Scientist: The target is the bacterial large ribosomal subunit protein bL21, or possibly one domain of it. The binder is a 77-residue minibinder. Here are both sequences.
Target, bL21: MYAVIESGGKQHRVTEGEILQLEKLKAGAGDEVTFDRILLVGEGESVKIGTPYIEGGQVTAEVLKQSRGSKIKVVKFNRRKHFQKTQGHRQSFTEVKITGIKG
Starting binder: QNSEEEKMEKIRKIMEAFKIFVQIIFEEFEEKIEKKEEKKGGEKAEREIEEIMREMERIMRKAMRLFMKAILKVLNQ

A model of the two together, with the target as the first chain:
Amino acid sequence: MYAVIESGGKQHRVTEGEILQLEKLKAGAGDEVTFDRILLVGEGESVKIGTPYIEGGQVTAEVLKQSRGSKIKVVKFNRRKHFQKTQGHRQSFTEVKITGIKG
Amino acid sequence: QNSEEEKMEKIRKIMEAFKIFVQIIFEEFEEKIEKKEEKKGGEKAEREIEEIMREMERIMRKAMRLFMKAILKVLNQ
């Protein structure tokens, strides 16, 4: 059984027991989170499709960790002063394990 | 803010789900075909692969009808 969920403005294909990274959620490690924006649910060759969300659809997951992504250095050249400028960039994500799919 | 814009956004989400569904089905059937190709070739293997392809086509046709029905439901709101 699989589903397509919407989280953080993005669509994710999920299966029970799958671990995936999502846009940051307000939850701590070990917390259970529930997704109610389910676009479709499939089992074998059958599919149930939402308009755009399935009525009564639910996917549950356990938060494994809250993380900030690796710093990414971006090198820029200043046209006037001939020096190198380094910028940091961070991306936040929530890693979850899918515990149940109800469609 | 208007009703037409909301309908178009809903339809966009339904179509995005269709794209992902198509990917899922193609991956599943590609695996089935690879397993049949691992066996010694011949007339039996070719018939089994043809049957797998017909099954995929039937499933995709049925799904396209379901996705179209969902889109029409939104348009008729």
């Amino acid at each position: 059984m699989y589903a397509v969920i919407e989280s953080g403005g993005k669509q994710h294909r999920v299966t029970e027991g799958e671990i995936l990274q999502l846009e940051k959620l307000k939850a701590g490690a070990g917390d259970e989170v529930t997704f109610d924006r389910i676009l479709l649910v499939g089992e074998g060759e059958s599919v149930k499709i939402g308009t755009p969300y399935i009525e009564g659809g639910q996917v549950t997951a356990e938060v494994l960790k809250q993380s900030r992504g690796s710093k990414i250095k971006v090198v820029k050249f200043n046209r006037r002063k001939h020096f190198q400028k380094t910028q940091g960039h961070r991306q936040s994500f929530t890693e979850v394990k899918i515990t149940g799919i109800k469609g | 803010q208007n009703s037409e814009e909301e309908k178009m956004e809903k339809i966009r989400k339904i179509m995005e789900a269709f794209k992902i569904f198509v990917q899922i089905i193609f991956e599943e059937f590609e695996e089935k075909i690879e397993k049949k190709e691992e066996k010694k070739g011949g007339e039996k293997a070719e018939r089994e692969i043809e049957e797998i392809m017909r099954e995929m086509e039937r499933i995709m046709r049925k799904a396209m009808r379901l996705f179209m029905k969902a889109i029409l439901k939104v348009l008729n709101q």
Where on the target does the binder sit?

Colleague: On a patch made of strands and loops. The strands supply Tyr2, Val4, Glu6, Gln11, Arg13, Leu39, Leu40, Val47 and Ile49, and the loops supply Gly44, Glu45, Gly50, Thr51, Pro52 and Tyr53. So it is a greasy surface with charged residues around it. The binder lays two helices on it. In the starting model, helix 1 sets Ile14, Ala17, Ile20, Phe21 and Ile24 against the patch, with Lys13 paired to the target's Glu6 and Glu27 to its Arg13. Helix 2 adds Ile59, Phe67 and Val74, and its Glu55 lies near the target's Glu45, a like charge. All of this is computed, not measured: the structures are models, and every effect I report rests on an interface score from a structure prediction model.

Scientist: Start with Lys73 to Arg, on helix 2. Would it be a gain or a loss for binding?

Colleague: Neither one, by prediction. Lys73 only grazes the target's Thr51, and Arg73 does the same. Both side chains are long and positively charged, which probably explains why so little changes. The starting design stays the working design.

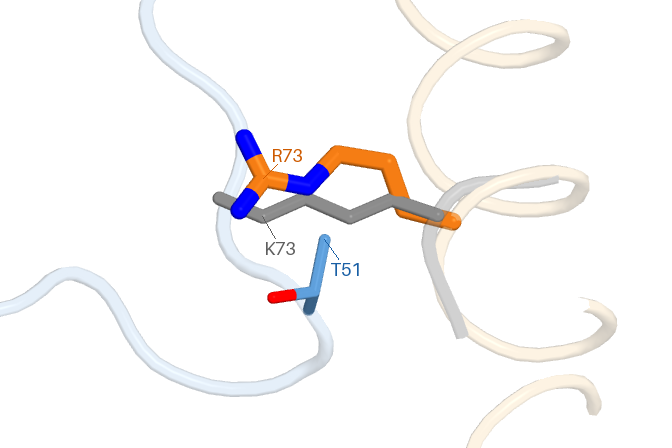
Close-up of Lys73 to Arg, with the old side chain in gray, the new one in orange and the target's Thr51 in blue. Dashes in these pictures mark polar contacts in a single prediction; the text counts only contacts that most of the models share.

Scientist: Next is Phe67 to Lys, also on helix 2. Label it gain, loss or neutral.

Colleague: Gain, a plain one in the predictions. Phe67 rests against the target's Ile49, while Lys67 hardly meets it. Elsewhere, binder Phe18 now covers Ile49, and the backbones of Lys13 and Ala17 each hydrogen-bond to the target's Gln11. Ile14 loses its contact with Thr51. My inference is that this position is open enough to suit a charged, flexible side chain, with Phe18 taking over the greasy contact. The swap is carried forward, so the working design now has Lys67.

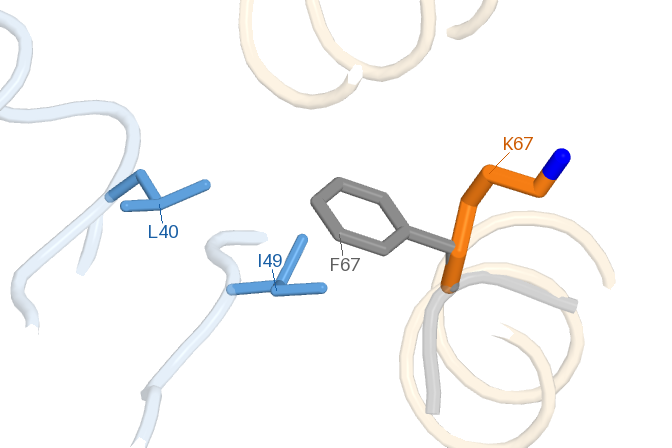
Close-up of Phe67 to Lys, with the target's Leu40 and Ile49.

Scientist: On helix 1, Ile14 lies against the target's Pro52. Could Ile14 to Tyr give the binder a tighter hold?

Colleague: No, a much looser hold is predicted. The model finds no reliable placement for Tyr14, so there are no new contacts to compare. Tyrosine is bulkier than isoleucine and carries a polar hydroxyl, and the likeliest reading is that it doesn't fit in the space Ile14 fills. The working design is unchanged.

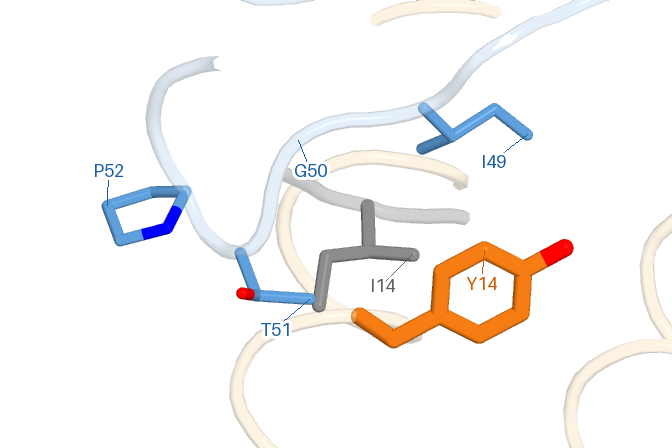
Close-up of Ile14 to Tyr, with the target's Ile49, Gly50, Thr51 and Pro52.

Scientist: Now two swaps on helix 2 together, Glu55 to Asp and Leu66 to Lys. Worth it?

Colleague: Not for binding; no change is expected. Glu55 sits against the target's Glu45 despite the like charge, and the shorter Asp55 has no lasting contact. Leu66 lies on the target's Val47. Lys66 still does, and its side chain also hydrogen-bonds to Val47's backbone. Lysine's long carbon chain may be what lets it stand in for leucine here, but with two swaps at once, their separate effects can't be told apart. The working design stays.

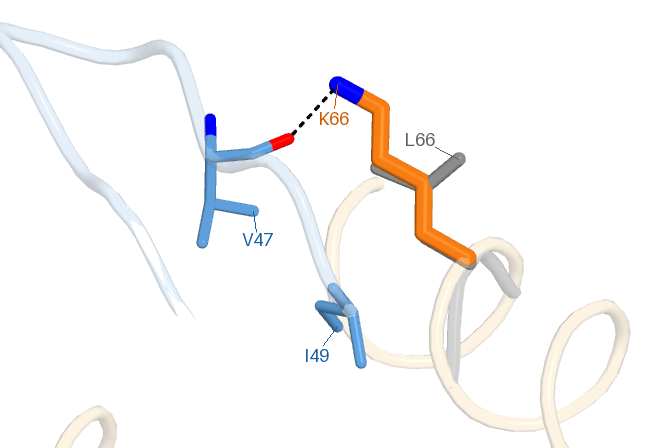
Close-up of Leu66 to Lys, with the target's Val47 and Ile49.

Scientist: Imagine the working design changed only by Ile24 to Val, on helix 1. How would its affinity compare?

Colleague: Roughly unchanged, by prediction. Ile24 touches the target's Tyr2 and Arg13, and so does Val24. The two side chains are both greasy and differ by one carbon, which fits the result. Some neighbors do shift: Ala17 gains Leu40, Ile20 loses Gln11, Phe21 loses Tyr2, and Glu27 loses its salt bridge with Arg13. Even so, the prediction hardly moves, and the swap isn't adopted.

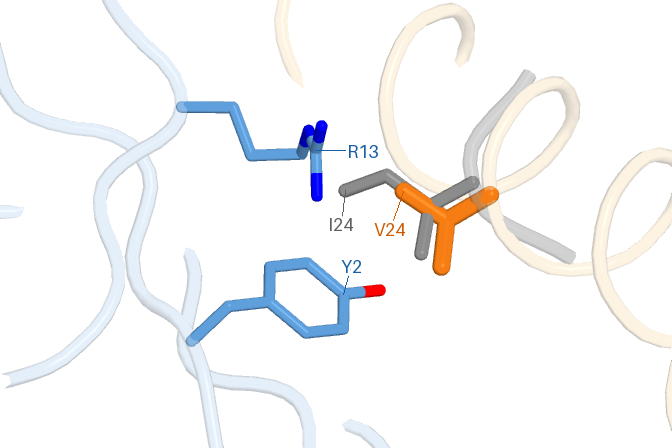
Close-up of Ile24 to Val, with the target's Tyr2 and Arg13.

Scientist: Is Phe18 to Leu, on helix 1, bad news for binding?

Colleague: Yes, bad news, with a large predicted loss. Phe18 covers the target's Ile49, and Leu18 scarcely reaches it. The backbone hydrogen bonds from Lys13 and Ala17 to Gln11 also disappear, as does Ile20's contact with Gln11. Ile14 on Thr51 and Ala17 on Leu40 are new, but don't make up for it. Leucine is smaller and has no aromatic ring, so it probably leaves Ile49 poorly covered. Phe18 stays in the working design.

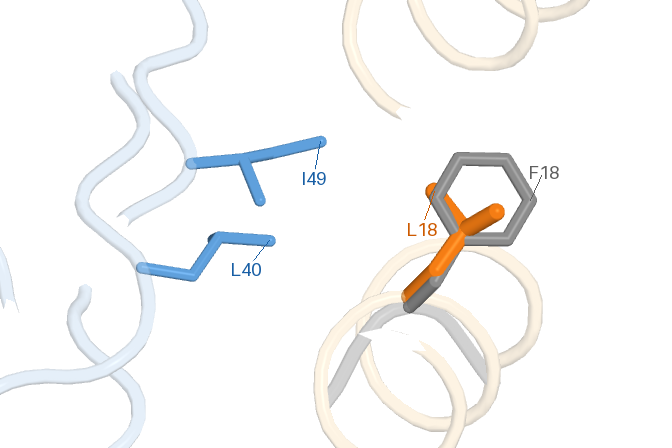
Close-up of Phe18 to Leu, with the target's Leu40 and Ile49.

Scientist: Ala63, on helix 2, lies close to the target's Val47 and Ile49. Would Ala63 to Val be a gain or a loss?

Colleague: A loss, and a large one in the predictions. Ala63 makes only slight contact with those two residues, and Val63 makes no lasting contact at all. Ile14 picks up Thr51. Such small changes don't account for the size of the drop. One possibility is that the extra bulk is hard to fit where the helix runs close to the target. The working design keeps Ala63.

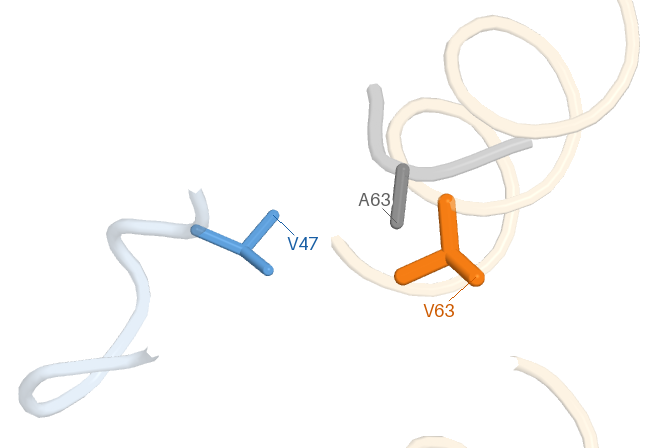
Close-up of Ala63 to Val, with the target's Val47.

Scientist: Phe21 to Val, on helix 1: gain, loss or neutral?

Colleague: Loss, again a large one by prediction. Phe21 sits against the target's Tyr2, Leu40 and Val47. Val21 still touches all three, so the list of partners hides the problem. Valine is much smaller and has no ring, so it likely fills less of the space between them. The backbone bonds to Gln11 and Phe18's contact with Ile49 are lost too, while Ile14 gains Thr51 and Leu66 gains Ile49. The working design doesn't change.

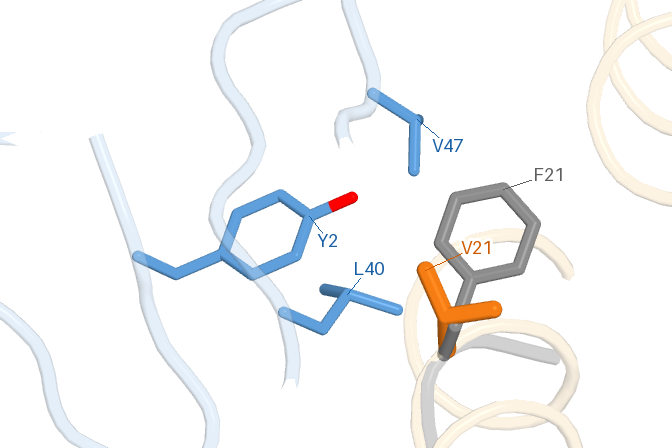
Close-up of Phe21 to Val, with the target's Tyr2, Leu40 and Val47.

Scientist: Could Ile20 to Val, one position back on helix 1, give a tighter hold?

Colleague: No, a looser hold is predicted, a plain loss but not among the largest. Ile20 touches the target's Val4, Gln11 and Arg13. Val20 keeps Val4 and Arg13 but gives up Gln11, probably because it is one carbon shorter. Ile14 gains Thr51, which doesn't rescue it. Ile20 stays.

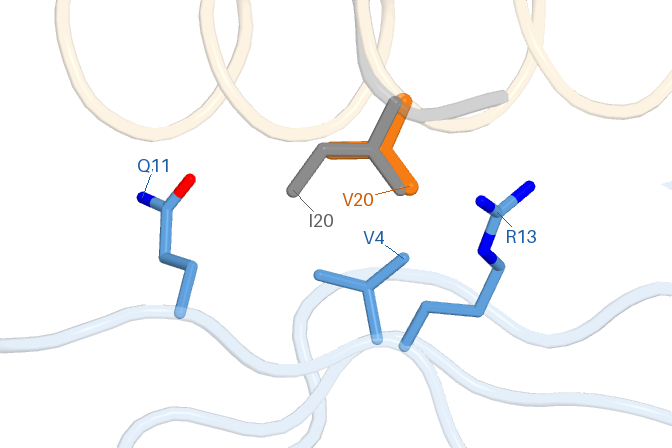
Close-up of Ile20 to Val, with the target's Val4, Gln11 and Arg13.

Scientist: Here are two on helix 1 together, Ile14 to Ala and Phe21 to Arg. Worth it?

Colleague: Probably not; binding is predicted to fall by a large margin. Ile14 covers Pro52, and Phe21 covers Tyr2, Leu40 and Val47. The model gives no dependable placement for either replacement. The pair removes greasy bulk at one position and brings a charge to a greasy spot at the other, and either could plausibly hurt. The test can't say which matters more. The working design stands.

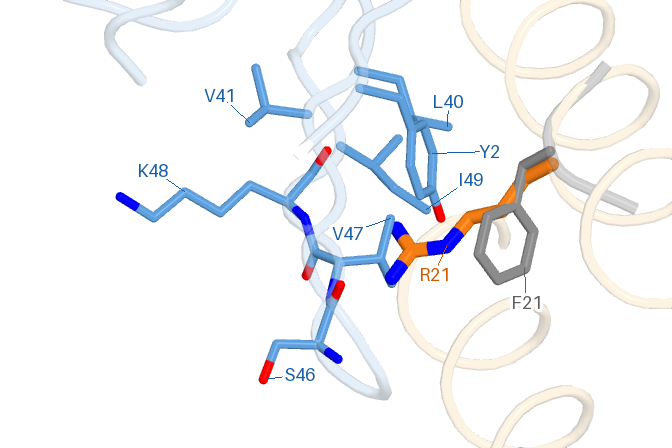
Close-up of Phe21 to Arg, laid onto the earlier design's pose, with the target's Tyr2, Leu40, Val41, Ser46, Val47, Lys48 and Ile49.

Scientist: Take the working design and change only Ala17 to Tyr, on helix 1. How would its affinity compare?

Colleague: Much lower, by prediction. Ala17 nestles against the target's Val4 and Leu39, and its backbone hydrogen-bonds to Gln11. Tyr17 has no trustworthy pose, so its contacts can't be read. The natural inference is size: a large ring has to go where a single methyl group sat. Ala17 is kept.

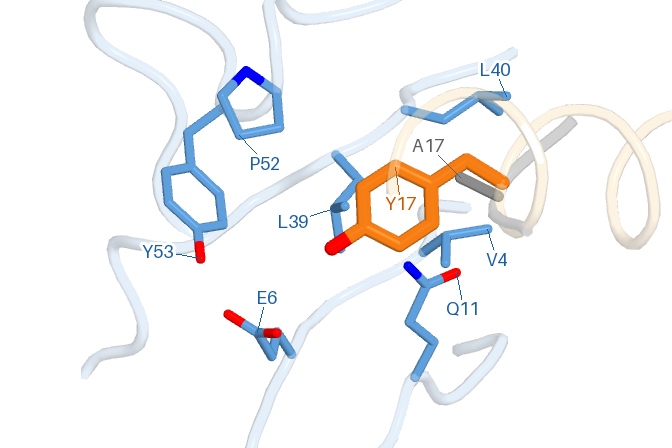
Close-up of Ala17 to Tyr, laid onto the earlier design's pose, with the target's Val4, Glu6, Gln11, Leu39, Leu40, Pro52 and Tyr53.

Scientist: Another pair: Lys36 to Ala on helix 1 and Glu55 to Ser on helix 2. Is it bad news for binding?

Colleague: No, it's good news, a plain predicted gain. Position 36 has no lasting contact with the target before or after. At position 55, Glu sits beside the target's Glu45, like charge against like, whereas Ser55 hydrogen-bonds to it. Removing that repulsion is a reasonable explanation, but the swaps come together, so neither can be given the credit. Leu66 also gains Ile49, while Phe18 loses it. Both swaps are carried forward, and the working design now has Ala36, Ser55 and Lys67.

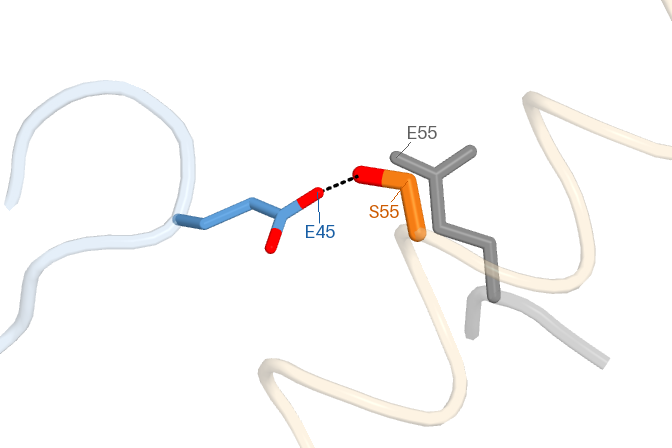
Close-up of Glu55 to Ser, with the target's Glu45.

Scientist: From there, Ile59 to Thr and Ala63 to Gly, both on helix 2. A gain or a loss?

Colleague: Neither one is predicted. Thr59 still rests on the target's Glu45 as Ile59 does, and Gly63 still lightly touches Val47 and Ile49. Lys62 gains Val47, and Ala17 loses Val4. Both replacements are no bulkier than what they replace, so crowding is unlikely, though opposing effects could be canceling out. The working design stays as it is.

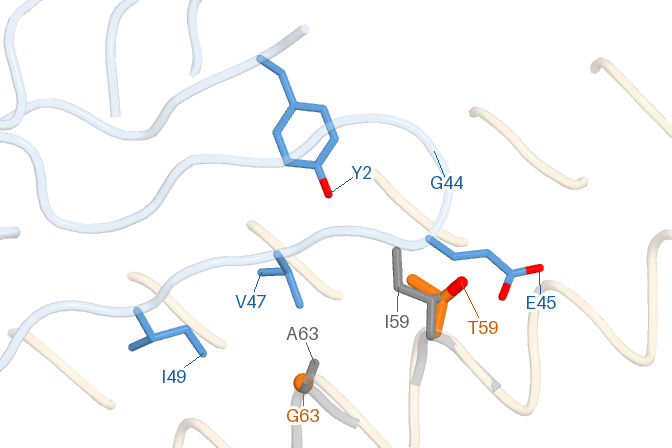
Close-up of Ile59 to Thr and Ala63 to Gly, with the target's Tyr2, Gly44, Glu45, Val47 and Ile49.

Scientist: Label the double variant Phe21 to Met, on helix 1, with Ala63 to Met, on helix 2.

Colleague: Loss, a large one in the predictions. Met21 touches the same Tyr2, Leu40 and Val47 as Phe21, and Met63 now leans on Val47. But Ser55 loses its hydrogen bond to Glu45, and Leu66 loses both Val47 and Ile49. Ile14 gains Thr51 and Ala17 gains Leu40. Losing the ring at 21 or adding bulk at 63 could each be to blame, and the pair doesn't separate them. Neither swap is kept.

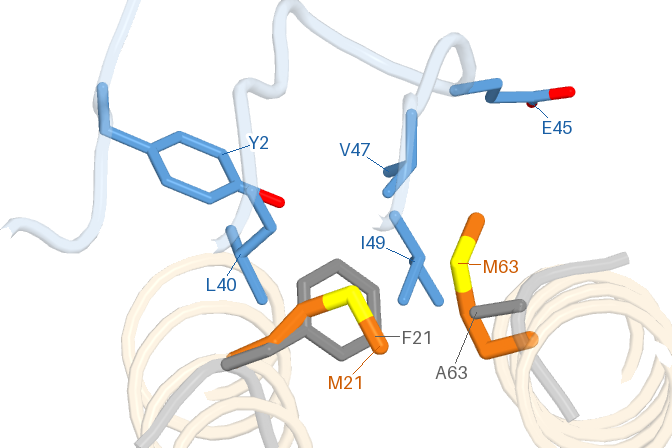
Close-up of Phe21 to Met and Ala63 to Met, with the target's Tyr2, Leu40, Glu45, Val47 and Ile49.

Scientist: Ile20 to Val comes back, now paired with Ile59 to Leu on helix 2. Could the two give a tighter hold?

Colleague: No, the hold is predicted to stay similar. Val20 keeps the target's Val4 but loses Gln11 and Arg13. Leu59 keeps Glu45 and adds Val47. That new greasy contact may offset what position 20 gives up. However, the earlier test of Val20 alone was in a different working design, so the comparison isn't clean. Nothing is carried forward.

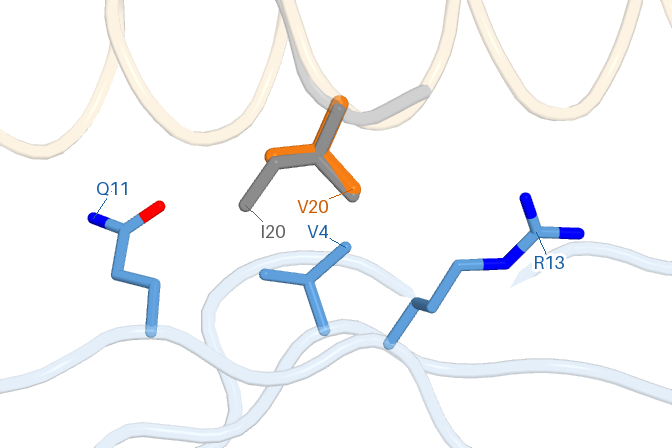
Close-up of Ile20 to Val, with the target's Val4, Gln11 and Arg13.

Scientist: Ala63 to Glu, on helix 2. Worth it?

Colleague: Probably not; a large fall in binding is predicted. Ala63 only brushes Val47 and Ile49, while Glu63 presses on Val47. Glu16 gains a hydrogen bond to Gln11, Ile14 gains Thr51, and Ala17 gains Leu40. Against that, the backbone bonds from Lys13 and Ala17 to Gln11 vanish, and Ala17 loses Val4. A larger, charged side chain beside greasy residues is a likely cause. Ala63 stays.

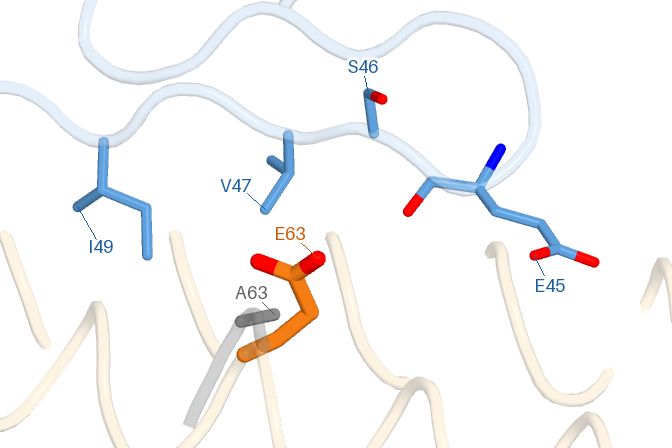
Close-up of Ala63 to Glu, with the target's Glu45, Ser46, Val47 and Ile49.

Scientist: And a version that differs only by Gln23 to Glu, on helix 1? How would its affinity compare?

Colleague: Comparable, by prediction. Neither Gln23 nor Glu23 has a lasting contact with the target, so a new negative charge there seems to have little to act on. The working design is unchanged.

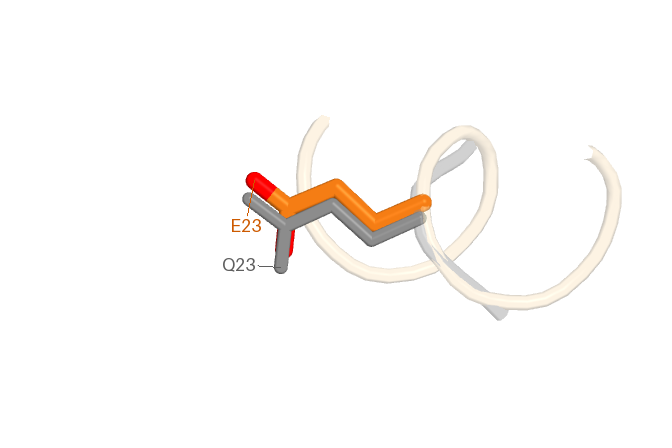
Close-up of Gln23 to Glu, where no target residue is close enough to be drawn.

Scientist: Is the pair Ala17 to Val, on helix 1, and Leu66 to Phe, on helix 2, bad news?

Colleague: Yes, bad news, with a large predicted loss. Ala17 fits against Val4 and Leu39 with its backbone bonded to Gln11, and Leu66 covers Val47 and Ile49. Neither new side chain gets a reliable pose. Both are bulkier than the originals, so crowding is a fair guess, but the share of each is unknown. The working design remains as it was.

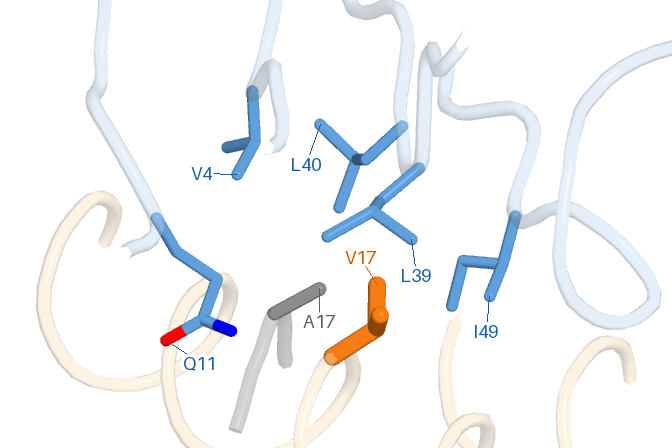
Close-up of Ala17 to Val, with the target's Val4, Gln11, Leu39, Leu40 and Ile49.

Scientist: So which design ends up on top?

Colleague: The one with Lys36 to Ala, Glu55 to Ser and Phe67 to Lys. It is predicted to be far better than the start, though whether it really binds is unknown.
Final binder: QNSEEEKMEKIRKIMEAFKIFVQIIFEEFEEKIEKAEEKKGGEKAEREIEEIMRSMERIMRKAMRLKMKAILKVLNQ

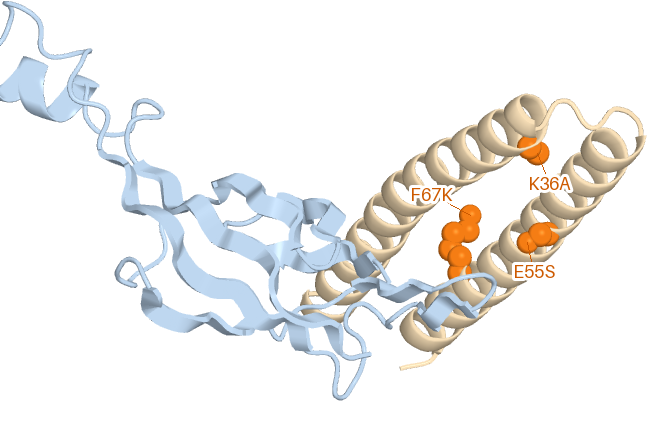
The whole final complex, with the target in pale blue, the binder in pale orange and the side chains that differ from the start as orange spheres.

Scientist: What does this target want from a binder, then?

Colleague: The predictions favor a greasy, well-fitted face on helix 1. Position 21 wants a large aromatic: Val alone costs a lot, and Met and Arg also fall in pairs. Position 18 favors Phe over Leu, although that was tested before Phe18 lost its contact with Ile49. Position 14 favors Ile over Tyr, and Ala does badly there in a pair. Position 20 prefers Ile, with Val tolerated alongside Leu59, while position 24 accepts Ile or Val.

Small residues matter where the helices run close to the target. Position 17 should stay Ala: Tyr is poor alone, and Val is poor in a pair. At 63, Val and Glu each cost a lot and Met fails in a pair, while Gly is tolerated alongside Thr59.

On helix 2, position 66 suits Leu. Lys is tolerated there in a pair, and Phe appears only in a pair that fails. Position 59 seems flexible, since Thr and Leu both pass in pairs. Position 67 favors Lys over Phe.

For charge, match the target. Lys13 faces Glu6, Glu27 faces Arg13, and Arg58 and Lys62 both bond to Glu45, though the Glu27 bridge can go missing without a predicted cost. Near Glu45, an uncharged polar residue such as Ser55 looks more sensible than an acid, with the caveat that it arrived together with Ala36. Above all, avoid bulk at 17 and 63, and avoid trimming the ring at 21.